Engineer: The surface our antibody Fv covers on the D-alanyl carrier protein from Actinomycetota is a greasy stretch of helix and loop, edged with polar and charged side chains.

Target: MDKQELEASVLDLLADICDDDAVREERDVDLFDAGLLDSMAAIELLVAIEDRFGVEIAPTAVKREEMNTVNKIIEQIGKRL

Starting design: VH: QVQLVQSGAEVKKPGSSVKVSCKASGGSVSTFIVSWVRQAPGQGLEWMGWIFSYWDLINYAQKFQGRVIITADESSNTAYMELNSLKSEDTAVYYCAKDHRDFDKSLTVDQAPYLGIWGQGTMVTVSS VL: DIVLTQTPLSLPVSLGDQASISCRSSQSLLHSNGNLYLHWYLQKPGQSPKLLIYKASNRASGVPDRFSGSGSGTDFTLKISRVEAEDLGVYFCSQSLNINQLTFGAGTKLELK

Backbone model:
């Protein structure tokens, strides 16, 4: 999966989980502070990452601060591909 | 191997609050979801909310929103549930329960949430 | 909210009987991953609930094979092939398809007649 495909896939996942296309443009906004990612959506994201991308990330292997923006989520997935 | 041990029974007056503790052993309370479920005498089970404290994720059942506070303290390995503005209908046994998933591991095998391990329960009696 | 309706609410039996308990959901519990998010718990007298069956048909560790779960979509059944004294108590079905609003059936009390 090249970088552009990864970004597109992560944006599609986040837009679906957050039920809001703002995530496609707001790449560096804290998703929790902005109200784009609530507690249910966060658990769905942690579960969906392994299913969608085939990477193995234990949820406690990353701090919330390492996953709280679109760009950080892309980075965490990308470095495990 | 995880075990959950809850605080002892309490008798409370209407309008007061109660805080029930749930101490984990055999695992860290921060690595799994803790749910709180209550059971009024002779009644069924009613889910109250859950916490995943490693990420500070908390969710409350709509019925209890505004009255319940769920927290966890990693240093004591203990989760807490506080219920405010108690009424007689809040008389129940309160359980903590562990989601079966261990979030310090990959979730690729089983993603379904269900409650695998339960505390012994804490009876809370609200009477005037 | 997903409503679970258990029948019967009380099930008197003799030891050695077969027992069958129904749980009906107000909406399908089939997840997009192909699994049924319906679970069964047993609460023996004076004890906390214990997981008995997960994902409709999987026995939890230590659960005897006389217990079996089945179902599809909205209709689920728990069967006990030969009731033993240790099986007496209240059986609850539960759904976890909506993690933000877990719900339980009202319970079925398995008791000696």
């Amino acid at each position: 999966m090249d970088k552009q495909e990864l970004e597109a896939s992560v944006l599609d996942l986040l837009a679906d989980i957050c039920d809001d296309d703002a995530v496609r443009e707001e790449r560096d906004v804290d998703l929790f502070d902005a109200g784009l990612l609530d507690s249910m959506a966060a658990i769905e994201l942690l579960v969906a990452i392994e299913d969608r991308f085939g990477v193995e990330i234990a949820p406690t292997a990353v701090k919330r601060e390492e996953m709280n923006t679109v760009n950080k989520i892309i980075e965490q997935i990308g470095k495990r591909l | 191997q995880v075990q959950l041990v809850q605080s002892g029974a309490e008798v409370k007056k209407p309008g007061s609050s109660v805080k029930v503790s749930c101490k984990a052993s055999g695992g860290s309370v921060s690595t799994f979801i803790v749910s709180w479920v209550r059971q009024a005498p002779g009644q069924g089970l009613e889910w109250m909310g859950w916490i995943f404290s490693y990420w500070d994720l908390i969710n409350y059942a709509q019925k209890f929103q505004g009255r319940v506070i769920i927290t966890a303290d990693e240093s004591s390995n203990t989760a807490y549930m506080e219920l405010n503005s108690l009424k007689s209908e809040d008389t129940a046994v309160y359980y903590c329960a562990k989601d079966h998933r261990d979030f310090d591991k990959s979730l690729t095998v089983d993603q379904a949430p269900y409650l695998g391990i339960w505390g012994q329960g804490t009876m809370v009696t609200v009477s005037s | 909210d997903i409503v679970l309706t258990q029948t019967p609410l009380s099930l008197p039996v003799s030891l050695g009987d077969q027992a069958s308990i129904s749980c009906r959901s107000s909406q399908s519990l089939l997840h997009s991953n192909g699994n049924l998010y319906l679970h069964w718990y047993l609460q023996k007298p004076g004890q906390s609930p214990k997981l008995l069956i997960y994902k409709a048909s999987n026995r939890a560790s230590g659960v005897p094979d006389r217990f079996s779960g089945s179902g599809s979509g909205t209709d689920f059944t728990l069967k006990i092939s030969r009731v033993e004294a240790e099986d007496l108590g209240v059986y609850f079905c539960s759904q976890s398809l909506n993690i933000n609003q877990l719900t339980f059936g009202a319970g079925t009390k398995l008791e000696l007649k």

HC and LC mark the binder's heavy and light chains, each numbered sequentially, and unprefixed residues are the target's.

Analyst: Every structure and binding effect here is computed, not measured, and may be mistaken. Each candidate is compared with the reference, the best design so far.

Engineer: HC Tyr54 rests on Thr60 and hydrogen-bonds to its backbone, while HC Phe103 lies against Ile43 and Pro59. Is binding preserved, improved, or reduced following HC Y54W with HC F103W?

Analyst: Reduced, in the prediction. HC Trp103 keeps the old contacts. HC Trp54 adds Lys63 and moves its hydrogen bond to the Val62 backbone. The larger rings may fit less comfortably, but neither can be blamed separately.

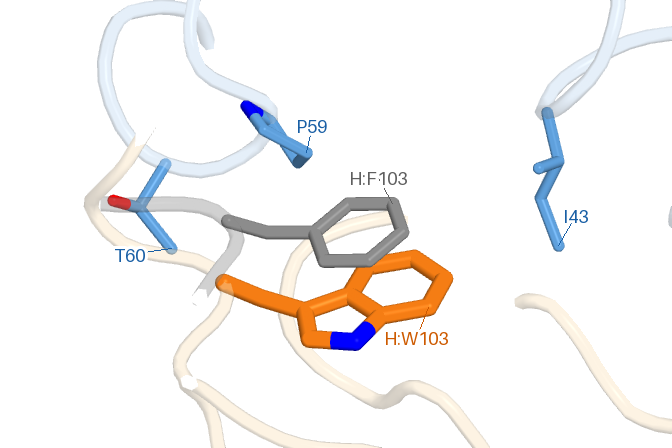
HC F103W beside Ile43, Pro59 and Thr60, with the old side chain gray, the new one orange and the target's residues blue. Throughout, dashed lines are the polar contacts of just the one model drawn; the text goes by what most predictions agree on, which may be fewer bonds.

Engineer: HC Arg101 has no steady target contact. Assess whether HC R101L damages binding.

Analyst: It doesn't; predicted binding is stable. Leucine makes no steady contact either, so the charge here seems dispensable, though other contacts shift a little. The reference stays.

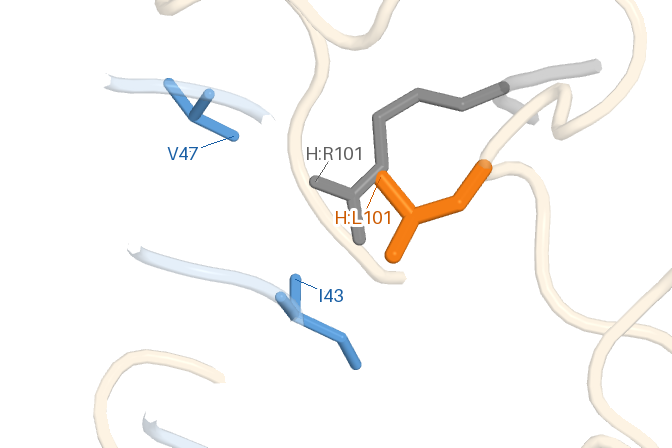
HC R101L, shown with Ile43 and Val47.

Engineer: HC Trp55 in CDR-H2 nestles against Phe32, Leu46, Arg64 and Met67, and hydrogen-bonds to the backbones of Pro59 and Val62. I'm worried HC W55L might wreck binding. Should I be?

Analyst: Yes, binding is predicted to worsen sharply. Leucine holds on to Arg64 alone. It probably cannot span a pocket that suits the broad indole ring, and its side chain has no hydrogen-bond donor.

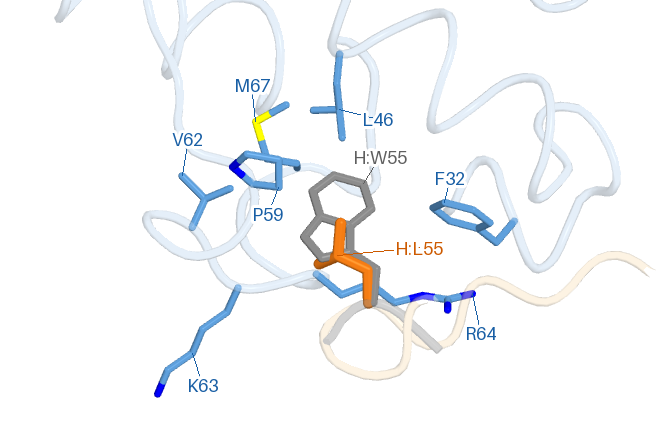
HC W55L among Phe32, Leu46, Pro59, Val62, Arg64 and Met67.

Engineer: HC Asp104 only grazes Ala58 and Thr60. Would HC D104Q make the binder better?

Analyst: Probably, yes; it is predicted to improve binding and becomes the reference. Glutamine grazes the same residues, so contacts don't explain the gain. Removing a negative charge may help against this acidic target.

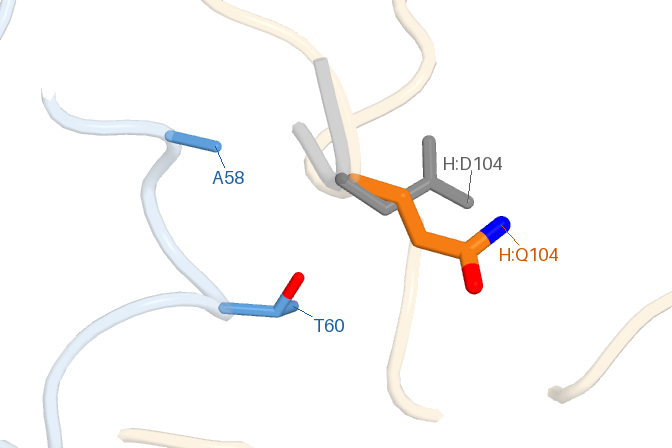
HC D104Q near Ala58 and Thr60.

Engineer: HC Val34 has no steady target contact, and HC Ser106 sits against Glu56. What happens to binding following HC V34I with HC S106A?

Analyst: It is predicted to drop. HC Ile34 stays clear of the target and HC Ala106 still meets Glu56, but HC Leu57 loses Ile43. Alanine lacks the hydroxyl that bonds to Glu50 in the starting design, which could matter, as could extra bulk at HC 34.

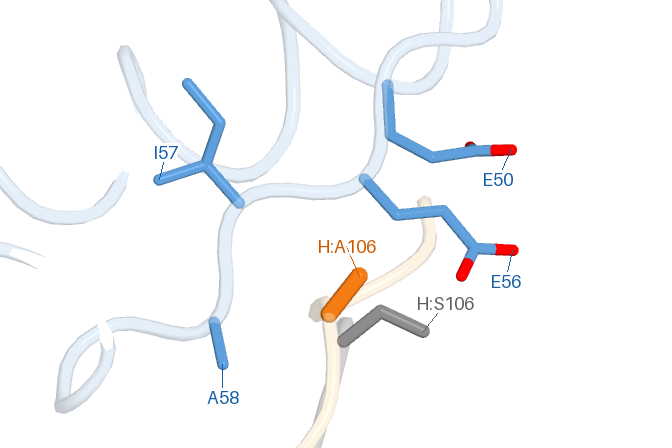
HC S106A with Glu50, Glu56, Ile57 and Ala58.

Engineer: HC Leu107 in CDR-H3 covers Val47 and Pro59, and LC Asn100 touches Met40. Assess whether HC L107F with LC N100D damages binding.

Analyst: It does; modelled binding suffers. HC Phe107 leaves those hydrophobic partners and merely brushes Glu50, while LC Asp100 stays on Met40. The lost packing or the added negative charge could be responsible.

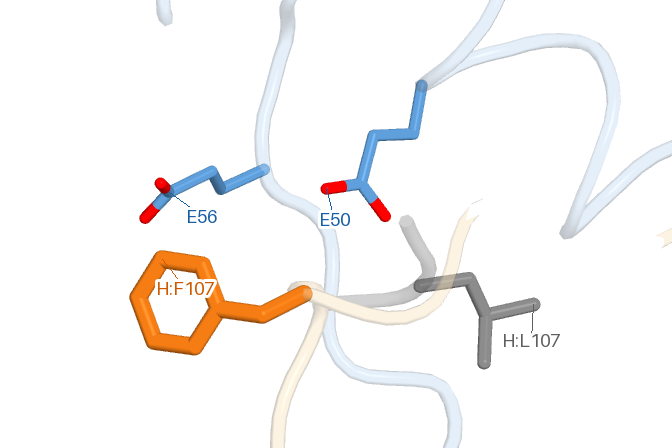
HC L107F near Glu50 and Glu56, with the old binder laid onto the new pose.

Engineer: HC Val109 just brushes Asp51, and LC Ile99 leans on Met40. Should I worry about HC V109P with LC I99L?

Analyst: No, the pair is predicted to enhance binding, and it joins HC D104Q in the reference. HC Pro109 settles against Val47 and Asp51, while LC Leu99 only skims Ile43. Proline may stiffen the loop in a useful shape, though its share of the gain is uncertain.

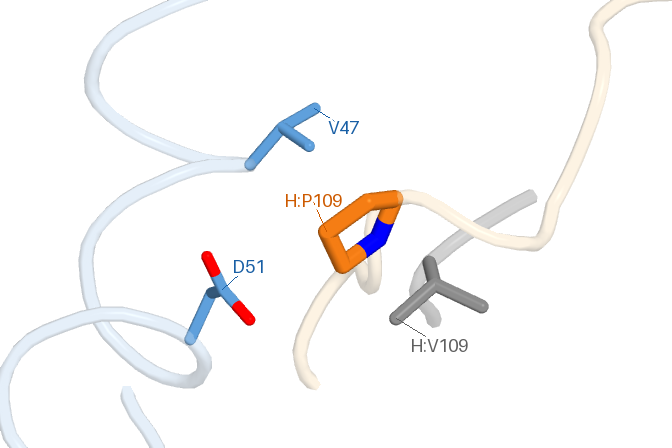
HC V109P beside Val47 and Asp51.

Engineer: HC Trp55 now also presses on Val62, along with Phe32, Leu46, Arg64 and Met67. Would HC W55Q make the binder better?

Analyst: Probably not; it looks worse in the prediction. Glutamine keeps the hydrogen bonds to the Pro59 and Val62 backbones but gives up the packing. Satisfying the pocket's polar groups seems insufficient without filling its greasy interior.

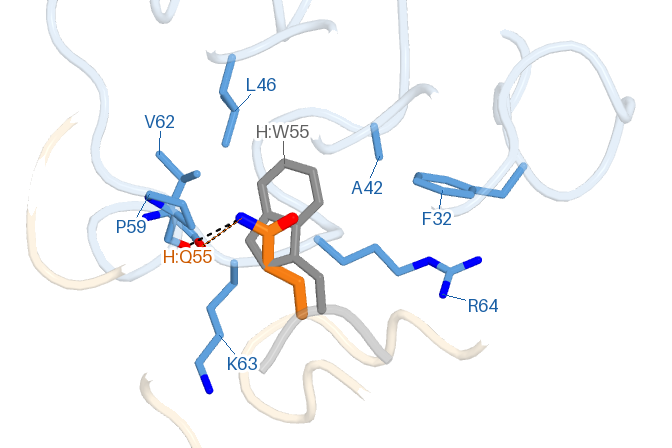
HC W55Q among Phe32, Leu46, Pro59, Val62 and Arg64.

Engineer: HC Leu107 currently fits against Leu46, Val47 and Pro59. Is binding preserved, improved, or reduced following HC L107Y?

Analyst: Greatly reduced, by prediction. Tyrosine leaves that patch, making only a hydrogen bond from its backbone to Glu50, and HC Pro109 loses Val47 and Asp51. A long ring with a polar tip probably displaces the loop from a spot that suits compact leucine.

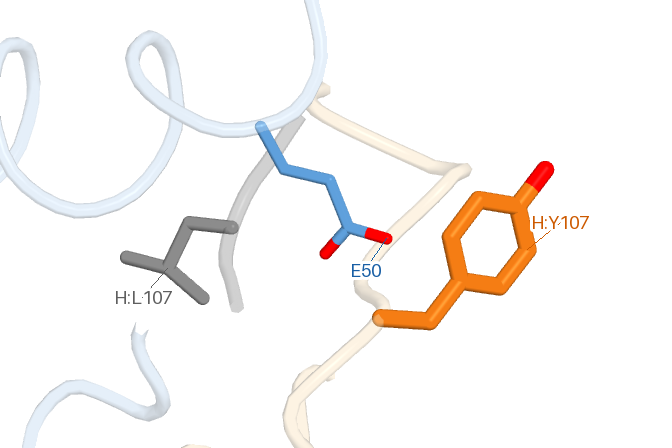
HC L107Y near Glu50, with the old binder laid onto the new pose.

Engineer: HC Trp55 fills its pocket by Phe32, Leu46 and Met67, and HC Thr108 lightly touches Val47 and Glu50. Assess whether HC W55Y with HC T108R damages binding.

Analyst: It does; predicted binding suffers badly. HC Tyr55 keeps the hydrogen bonds but, for packing, has only Pro59. HC Arg108 meets Val47, which HC Pro109 loses. Either change may contribute, though tyrosine, like leucine and glutamine, apparently leaves the pocket underfilled.

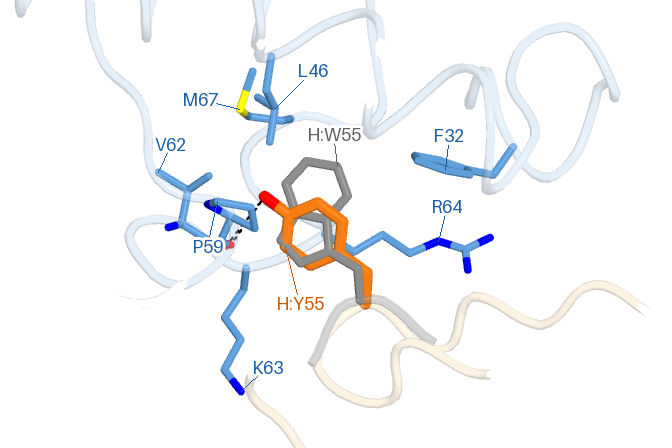
HC W55Y among Phe32, Leu46, Pro59, Val62, Arg64 and Met67.

Engineer: HC Phe103 bridges Ile43 and Pro59 while its backbone bonds to Thr60, and HC Pro109 rests on Val47 and Asp51. I'm worried about HC F103L with HC P109A. Should I be?

Analyst: Yes, binding is predicted to weaken. HC Leu103 retains Pro59 and the Thr60 bonds but no longer reaches Ile43, and HC Ala109 has no steady contact. Both trim hydrophobic surface, so both may cost something.

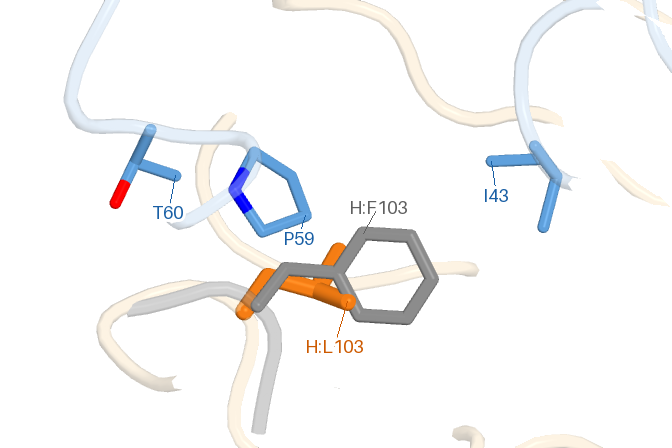
HC F103L with Ile43, Pro59 and Thr60.

Engineer: HC Thr31 grazes Thr60, and HC Phe103 still spans Ile43 and Pro59. Would HC T31N with HC F103L make the binder better?

Analyst: Probably not; the predicted result is much worse. HC Asn31 also just grazes Thr60, and HC Leu103 again misses Ile43. HC Thr108 gains a bond to Glu50, but HC Pro109 loses both partners. That suggests a shifted CDR-H3, without showing which change moves it.

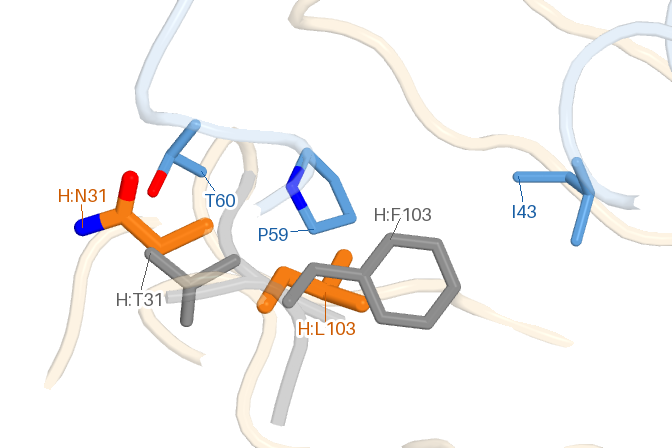
HC F103L and HC T31N with Ile43, Pro59 and Thr60.

Engineer: HC Ile33 in CDR-H1 makes only glancing contact with Ile43. How does binding fare following HC I33V?

Analyst: It is predicted to fall. Valine has no steady target contact, and HC Pro109 slips off Val47. Isoleucine's extra carbon may support the surrounding loops more than its faint contact suggests.

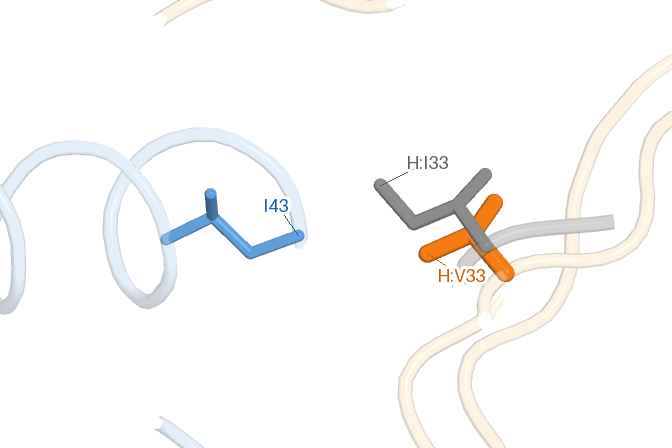
HC I33V near Ile43.

Engineer: HC Leu57 sits among Phe32, Ser39, Ala42 and Ile43, and LC Leu99 skims Ile43. Assess whether HC L57F with LC L99S damages binding.

Analyst: It does, in the model. HC Phe57 loses Ile43, and LC Ser99 only brushes Met40. The hydrogen bond to Ser39 passes from the HC Ile58 backbone to HC Asn59, and HC Trp55 loses Leu46. The ring may crowd CDR-H2, although the serine could contribute too.

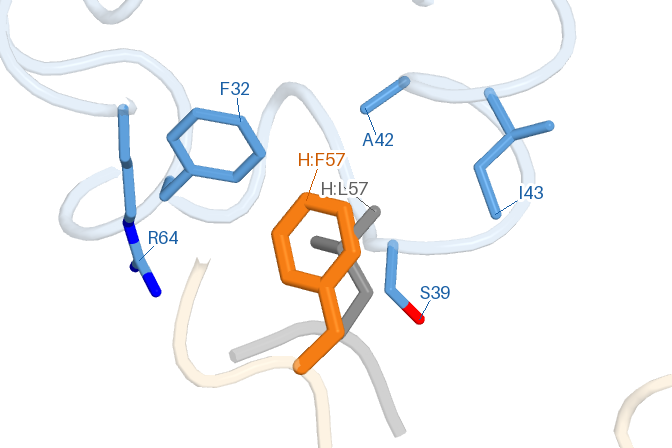
HC L57F among Phe32, Ser39, Ala42, Ile43 and Arg64.

Engineer: HC Phe103 covers Ile43 and Pro59, and HC Leu107 covers Leu46, Val47 and Pro59. Should I worry that HC F103Y with HC L107F might wreck binding?

Analyst: Yes, the predicted loss is large. HC Phe107 keeps leucine's partners this time, so a ring can reach them. But HC Tyr103 loses its packing and its backbone-to-backbone bond with Thr60, and HC Pro109 comes away. Enlarging both side chains may overcrowd the area around Pro59.

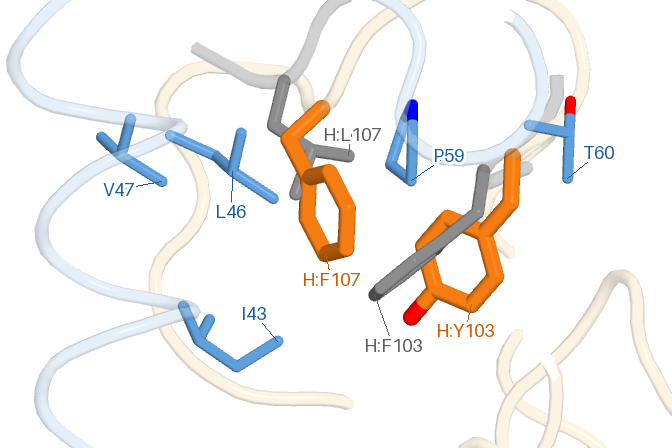
HC L107F and HC F103Y with Ile43, Leu46, Val47, Pro59 and Thr60.

Engineer: HC Phe52 lies on Pro59 and Thr60, while HC His100 has no steady target contact. Would HC F52W with HC H100N make the binder better?

Analyst: Probably, yes; predicted binding improves, and this becomes the reference. HC Trp52 keeps Pro59 and trades Thr60 for Leu46, while HC Asn100 stays off the target. HC Trp55 gains Lys63 but loses its bond to Pro59. The larger ring plausibly reaches further into the hydrophobic patch, though the asparagine may help indirectly.

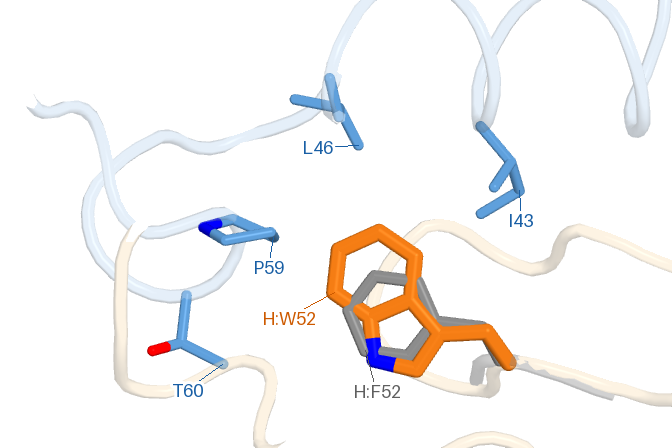
HC F52W with Ile43, Leu46, Pro59 and Thr60.

Engineer: HC Thr108 now rests against Glu50, and LC Asn98 grazes Met40. Is binding preserved, improved, or reduced following HC T108Y with LC N98S?

Analyst: Reduced, the prediction says. HC Tyr108 contacts and hydrogen-bonds to both Glu50 and Asp51, and LC Ser98 still grazes Met40. However, HC Pro109 loses Val47 and Asp51. Exposed polar bonds compete with water and may not repay that lost packing, though the serine's effect can't be separated.

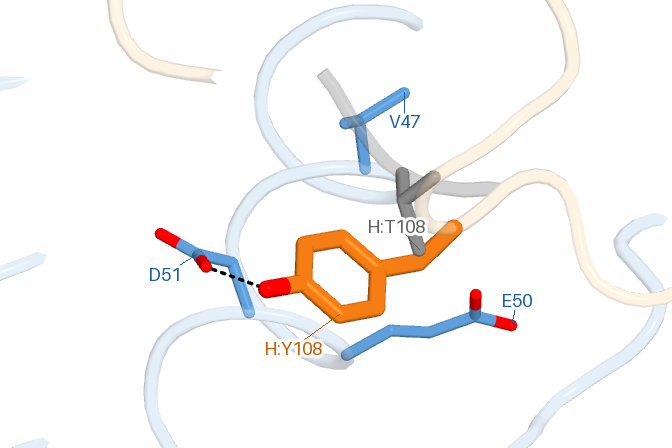
HC T108Y with Val47, Glu50 and Asp51.

Engineer: Which design comes out best overall?

Analyst: The one carrying HC F52W, H100N, D104Q and V109P, plus LC I99L. It is predicted to bind far better than the start, with a confidently modelled interface.

Final design: VH: QVQLVQSGAEVKKPGSSVKVSCKASGGSVSTFIVSWVRQAPGQGLEWMGWIWSYWDLINYAQKFQGRVIITADESSNTAYMELNSLKSEDTAVYYCAKDNRDFQKSLTPDQAPYLGIWGQGTMVTVSS VL: DIVLTQTPLSLPVSLGDQASISCRSSQSLLHSNGNLYLHWYLQKPGQSPKLLIYKASNRASGVPDRFSGSGSGTDFTLKISRVEAEDLGVYFCSQSLNLNQLTFGAGTKLELK

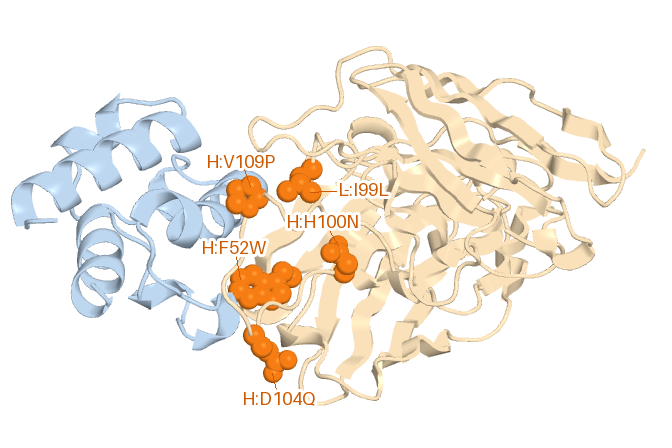
The whole final complex, with the target pale blue, the binder pale orange and side chains that differ from the start as orange spheres.

Engineer: What does this target want from a binder?

Analyst: The predictions favor close hydrophobic fit, led by CDR-H2 and CDR-H3. They want tryptophan at HC 55, filling the pocket by Phe32, Leu46, Arg64 and Met67 while bonding to the Val62 backbone, and leucine at HC 107, over Val47 and Pro59. Isoleucine is favored at HC 33, and neutral glutamine over aspartate at HC 104.

On evidence from paired changes, they also favor tryptophan at HC 52, leucine at HC 57, phenylalanine at HC 103 and proline at HC 109. Hydrogen bonds to Ser39, Glu50 and Thr60 complete the modelled interface, with LC Leu99 and LC Asn100 covering Met40.

The predictions argue against smaller side chains at HC 55, tyrosine at HC 107 and, less cleanly, bulky ones at HC 108. New polar contacts look a poor trade when they cost packing on Ile43, Leu46, Val47 or Pro59.